# Mutations in a nanobody directed at UPF0250 protein E8K88_15000

The surface covered by the nanobody combines β-strands with an adjoining helix and loops on the target, UPF0250 protein E8K88_15000 from Comamonadaceae. It presents hydrophobic side chains alongside charged groups and exposed backbone. All structures and outcomes below are computed predictions and have not been tested by measurement.

Target sequence: MTEQNTPQNSNDNPLDSVIEYPLDFPIKVMGLKSEEFLAAVKEIANKHDPEFDEATIELRDSREGKYQSVTITILATSRDHLDGIYRELTAHPLSKMVF

Starting nanobody sequence: QVQLVETGGGLVQPGGSLKLSCAASGSDVVLFHMGWYRQAPGKQRELVATMNIYGGSFSEDSVKGRFTISRDNAKNTVYLQMNSLKPEDTAVYYCNAGDYYKINEHYWGQGTQVTVSS

Numbering is sequential along each chain and follows no antibody scheme. All mutations are in the binder. Each candidate is built from and compared with the working design, the best sequence up to that point.

## Candidate 1: V to N at position 30, H to V at position 33, F to L at position 58

Predicted binding is greatly reduced by these three mutations. In the starting binder, V30 and H33 of CDR1 rest against target P14 and F99, respectively, while F58 of CDR2 lies across target M30, Y67, K96 and M97. The candidate cannot be placed reliably, so its contacts are unknown and no single mutation can be blamed.

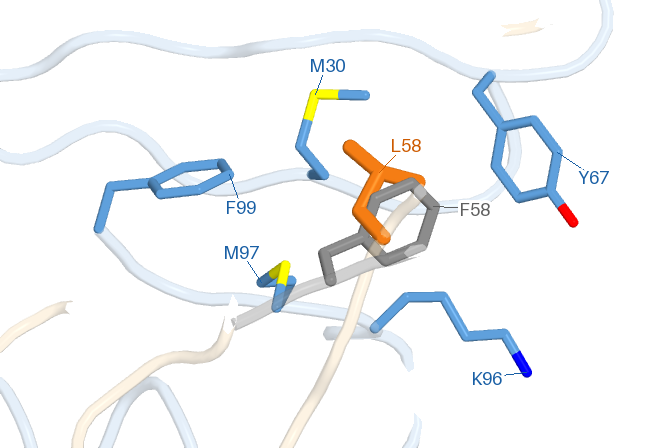
F to L at position 58 near target M30, Y67, K96 and M97, with the old side chain gray, the new one orange and target residues blue. Here and below, any dashes link polar atoms that lie close in one sampled model; the text goes by what most predictions agree on, which may be fewer bonds.

## Candidate 2: N to R at position 52, F to I at position 58

With this CDR2 pair, the nanobody is predicted to bind much worse. Binder N52 ordinarily touches target M97 and hydrogen-bonds to the backbone of target V98. Arginine may be too long for that bond, and isoleucine lacks the flat face of phenylalanine, but no dependable complex emerges to test either idea.

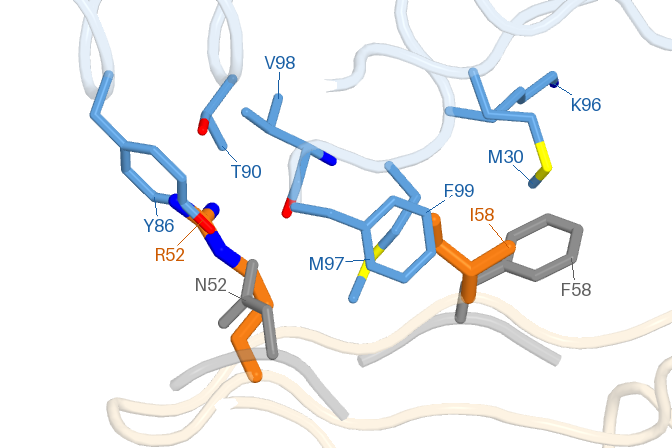
N to R at position 52 and F to I at position 58, overlaid on the earlier pose near target M30, M97 and V98.

## Candidate 3: I to V at position 53, G to N at position 56, F to L at position 58

These CDR2 mutations reduce predicted binding. They shorten binder I53, which contacts target L15, add a side chain where binder G56 grazes target M97, and again remove the ring at position 58. The resulting placement is too uncertain to show which matters.

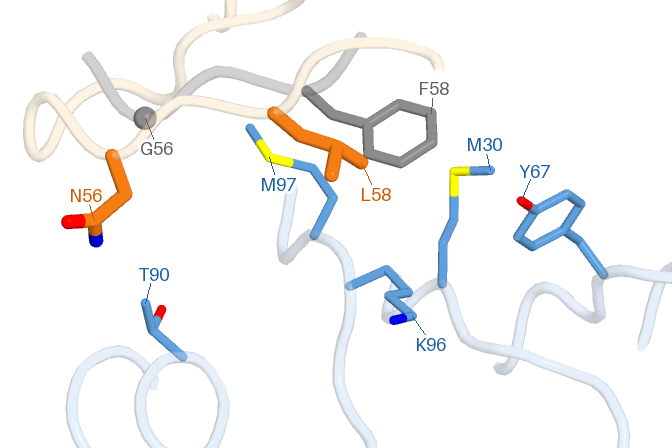
F to L at position 58 and G to N at position 56, with target M30, Y67, T90, K96 and M97.

## Candidate 4: F to L at position 58, Y to E at position 101

Replacing both aromatic residues greatly reduces predicted binding and leaves no credible pose. In the working design, Y101 of CDR3 lies against target L23, F25 and P26 and hydrogen-bonds to the backbone of target D24. Glutamate may suit this largely nonpolar patch poorly, although the loss of binder F58, common to every candidate so far, could also be responsible.

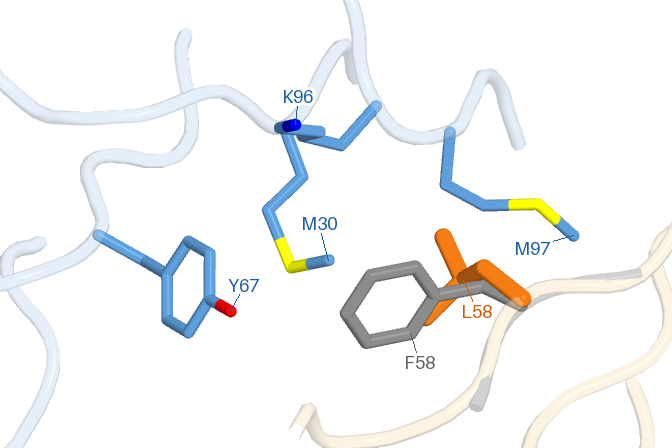
F to L at position 58, overlaid on the earlier pose beside target M30, Y67, K96 and M97.

## Candidate 5: Y to G at position 101

Predicted binding is greatly improved, and this candidate becomes the working design. Glycine gives up the tyrosine's packing and hydrogen bond, only brushing target F25, P26 and Y86.

The binder shifts, however. Its N52 gains a hydrogen bond to target T90, and its Y54 reaches target R87 and T90 on the helix. Binder V30, I53 and I103 lose contact with target P14, L15 and T71, respectively. The tyrosine's bulk may have prevented a better overall fit, which shows how a residue with many contacts can still be a liability.

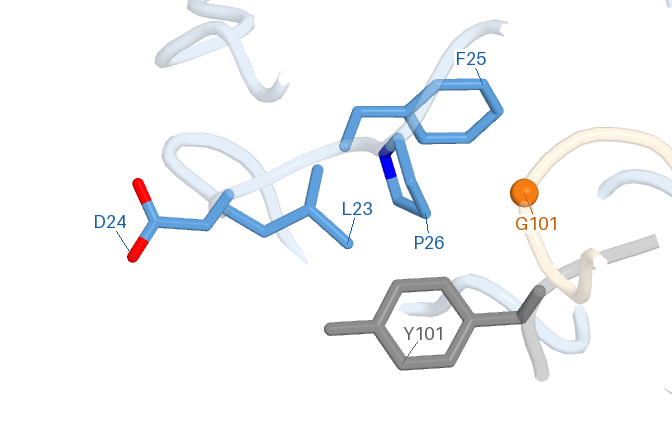
Y to G at position 101, beside target L23, D24, F25 and P26.

## Candidate 6: G to S at position 56

This small CDR2 mutation greatly reduces predicted binding. Serine, like glycine, only skims target T90 and M97, but the pose moves. Binder T50 leaves target M97, and two recent gains disappear: the bond from binder N52 to target T90 and the contact of binder Y54 with target R87. The loop may depend on glycine's small size or backbone freedom.

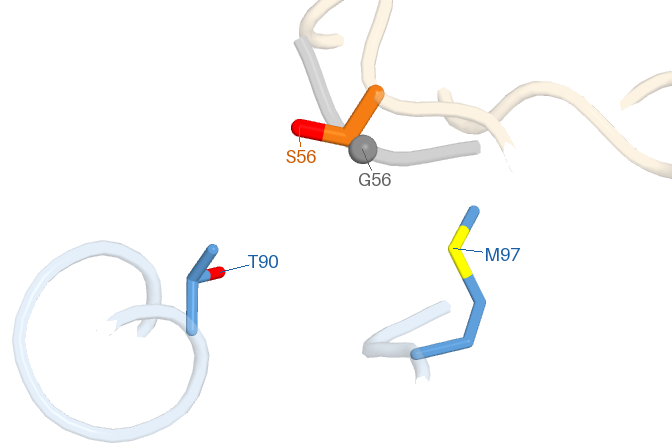
G to S at position 56 near target T90 and M97, with the old binder overlaid on the new pose.

## Candidate 7: T to Y at position 50, Y to D at position 54

The doubly mutated CDR2 is predicted to bind far worse, with no trustworthy placement. In the working design, T50 sits against target M97 and F99, where tyrosine might be crowded. Binder Y54 covers target D83, Y86, R87 and T90 and hydrogen-bonds to D83, a role that a short acidic side chain is unlikely to fill.

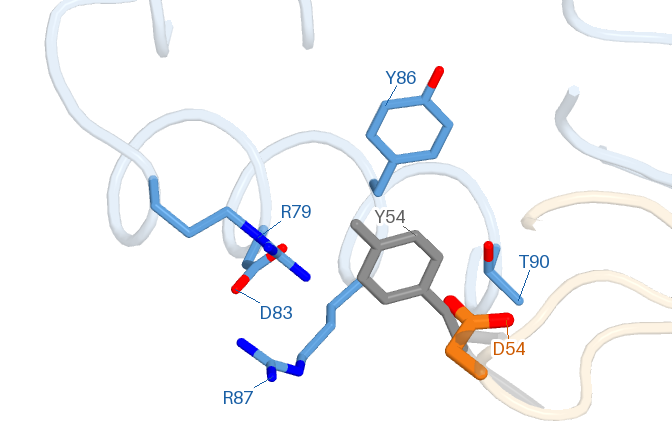
Y to D at position 54, overlaid on the earlier pose near target D83, Y86, R87 and T90.

## Candidate 8: D to T at position 28, F to N at position 32, H to V at position 33

Predicted binding is improved, and all three CDR1 mutations enter the working design. Position 28 has no persistent target contact before or after. Binder N32 lightly touches target Y86 and F99, where phenylalanine had no stable partner, and V33 keeps the histidine's contact with target F99.

As the pose adjusts, binder I103 regains target T71. Binder Y54 loses target T90, F58 loses target K96, and framework D61 loses a hydrogen bond to target Y67. Valine plausibly suits the nonpolar ring of target F99, but the gain belongs to the set as a whole.

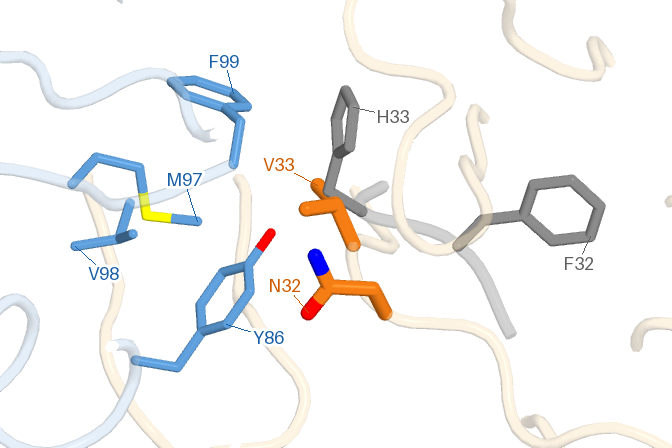
H to V at position 33 and F to N at position 32, with target Y86, M97, V98 and F99.

## Candidate 9: N to G at position 32, G to V at position 56

This pair sharply reduces predicted binding, and the complex becomes uncertain. Both original residues touch the target only lightly, position 32 at Y86 and F99 and position 56 at T90 and M97. The result fits the apparent need for glycine at 56, although a more flexible CDR1 could contribute.

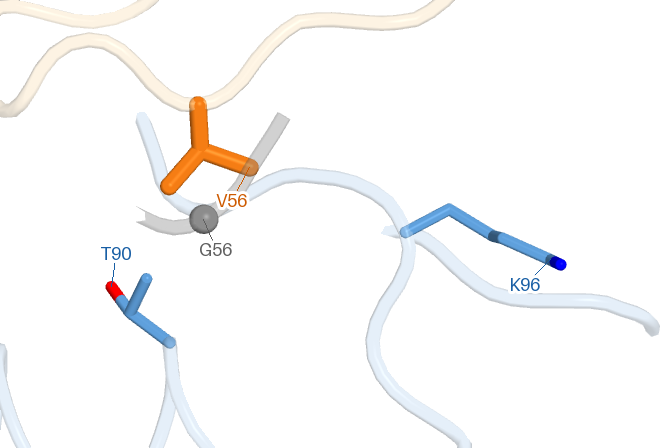
G to V at position 56, near target T90 and K96.

## Candidate 10: F to Y at position 58

Predicted binding is essentially unchanged, so the working design keeps phenylalanine. Tyrosine preserves the contacts with target M30, Y67 and M97 and, in a shifted pose, adds a hydrogen bond to Y67. The shared ring seems to do the work, perhaps because the hydroxyl merely trades water for a protein partner.

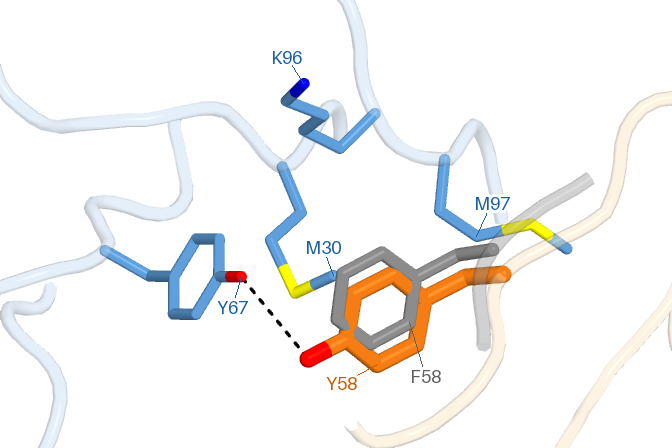
F to Y at position 58, among target M30, Y67, K96 and M97.

## Candidate 11: Y to D at position 54

On its own, this mutation is predicted to make binding much worse and yields no reliable pose. It removes a ring that lies along target D83, Y86 and R87, together with the hydrogen bond to D83. Lost packing and repulsion from that acidic target residue are plausible causes. This mutation could therefore account for candidate 7 without any effect from position 50.

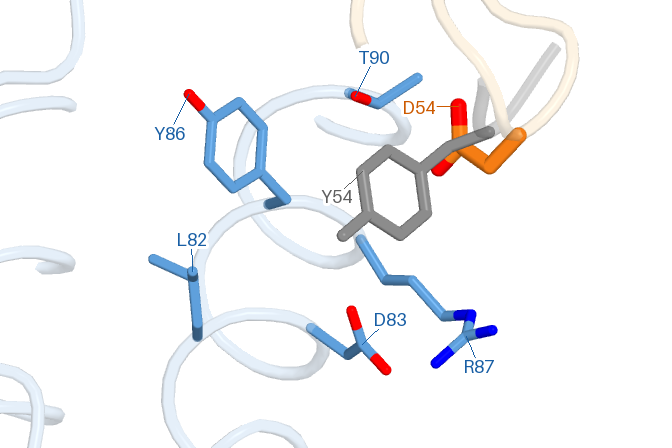
Y to D at position 54, overlaid on the earlier pose beside target D83, Y86, R87 and T90.

## Candidate 12: Y to F at position 54, I to M at position 103

Predicted binding stays about the same, and neither mutation is kept. Binder F54 retains the contacts with target D83, Y86 and R87 but cannot form the hydrogen bond. In CDR3, isoleucine's contacts with target P26, K28 and T71 give way to methionine's with L23, F25 and P26.

The shifted pose lets binder Y100 touch target L82 and bond to target D83, while binder N104 meets target F25. The hydroxyl at position 54 appears dispensable here, though these gains may mask a cost.

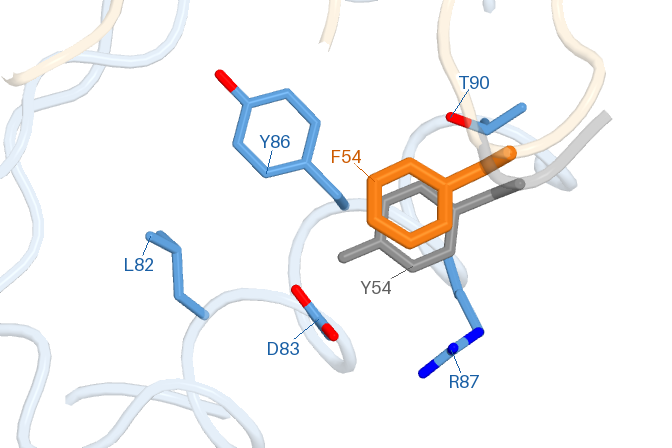
Y to F at position 54, against target L82, D83, Y86, R87 and T90.

## Candidate 13: V to N at position 30, T to L at position 50

This candidate is predicted to bind better and becomes the working design. Binder N30 contacts target I19, whereas valine had no lasting partner. Binder L50 meets target M97 and F99 as threonine did, but its larger, nonpolar side chain may fill the space better. Binder Y54 recovers target T90, and F58 exchanges target M97 for K96. The two mutations' contributions cannot be separated.

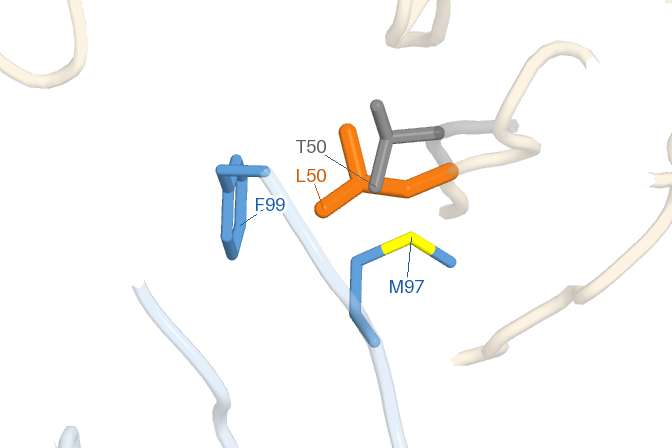
T to L at position 50, beside target M97 and F99.

## Candidate 14: N to W at position 32, N to Y at position 104

Introducing these two aromatics greatly reduces predicted binding. In the working design, N32 now hydrogen-bonds to the backbone of target V98, whereas tryptophan only grazes target D83. Position 104 in CDR3 trades a faint contact with target R60 for a hydrogen bond to target E58.

Binder Y100 gains target R79 and a bond to target D83, and F58 swaps target K96 for M97. Binder Y54 and I103 lose packing against target D83 and T71, respectively. These losses and the missing backbone bond may outweigh the new contacts.

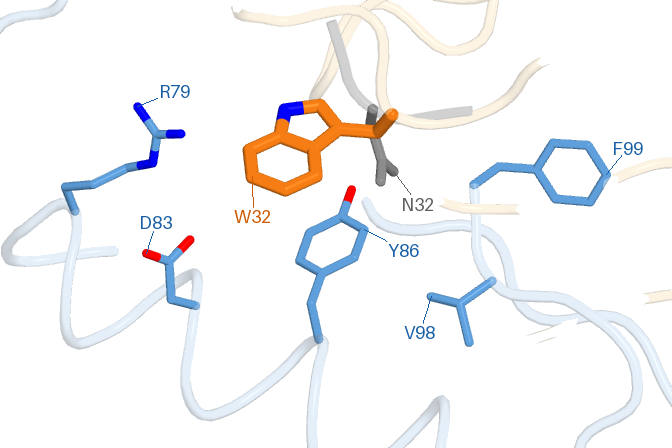
N to W at position 32, with target D83, Y86, V98 and F99.

## Candidate 15: G to S at position 56, I to L at position 103

Predicted binding is reduced. Serine goes beyond glycine's light contacts with target T90 and M97 to bond with the backbone of target K96, and binder N30 gains a bond to the backbone of target S17. Leucine keeps target P26, K28 and F99 but loses T71. Binder Y54 and F58 also lose packing against target D83 and K96, respectively. As in candidate 6, serine may unsettle CDR2, although leucine could share the cost.

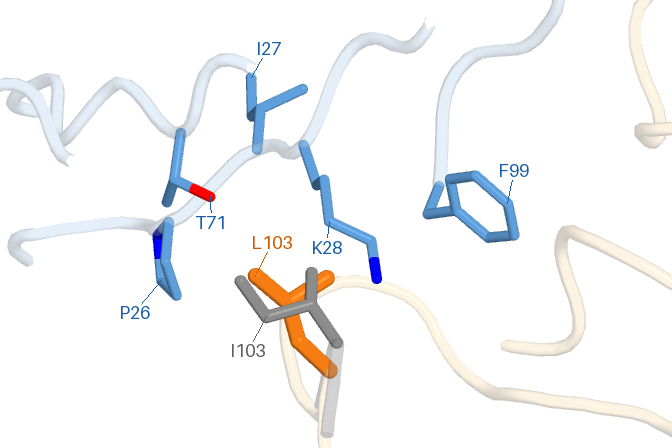
I to L at position 103, near target P26, K28, T71 and F99.

## Candidate 16: Y to W at position 54, Y to H at position 100, N to D at position 104

The triple mutant is predicted to bind far worse. Binder W54 still covers target D83, Y86, R87 and T90 but lacks the bond to D83. In CDR3, H100 keeps target F25 and Y86 and adds L15, while D104 turns a faint contact with target R60 into a salt bridge. The pose shifts, and these contacts do not readily explain so large a decline.

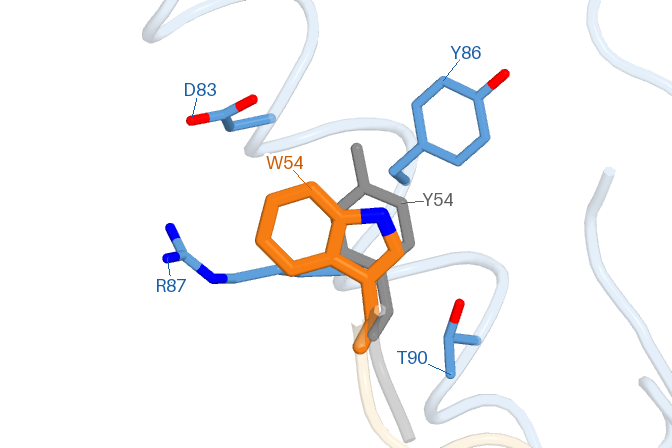
Y to W at position 54 near target D83, Y86, R87 and T90, with the old binder overlaid on the new pose.

## The resulting design and the target's preferences

The best design is candidate 13, which carries the mutations from candidates 5, 8 and 13. It is predicted to bind much better than the starting nanobody, and its interface is modelled with confidence.

Final sequence: QVQLVETGGGLVQPGGSLKLSCAASGSTVNLNVMGWYRQAPGKQRELVALMNIYGGSFSEDSVKGRFTISRDNAKNTVYLQMNSLKPEDTAVYYCNAGDYGKINEHYWGQGTQVTVSS

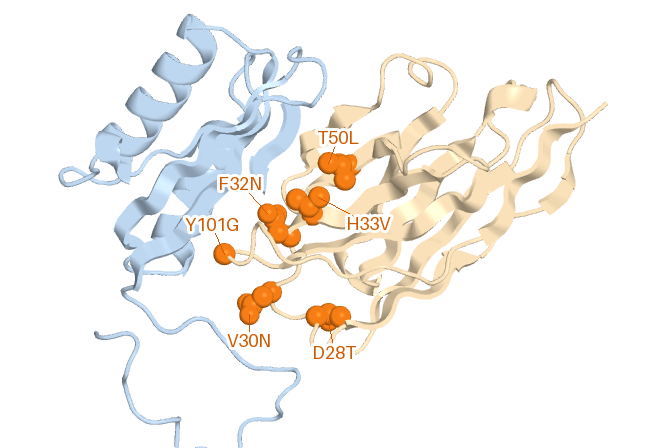
The final complex, with the target pale blue, the binder pale orange and side chains that differ from the start as orange spheres.

The predictions favor nonpolar side chains around target M97 and F99, supplied by binder V33 and L50, with I103 extending from target F99 to P26, K28 and T71. They also favor binder asparagines at 32 and 52, which both bond to the backbone of target V98, with N52 additionally bonding to target T90.

Aromatic rings flank this core. Position 54 suits tyrosine, or probably phenylalanine, against the target helix, and position 58 accepts either beside target M30 and Y67. Binder Y100 covers target F25 and Y86. At the edges, binder N30 meets target I19, while framework Q44 and D61 pair with target R63 and K66, respectively.

Glycine is favored at binder positions 56 and 101. The clearest things to avoid are a side chain at 56, tyrosine at 101 and aspartate at 54. Aliphatic residues at 58 and tryptophan at 32 or 54 also look unfavorable, though they appear only alongside other mutations. An added hydrogen bond or salt bridge does not by itself ensure better predicted binding, and it needs to be weighed against the fit of the whole interface.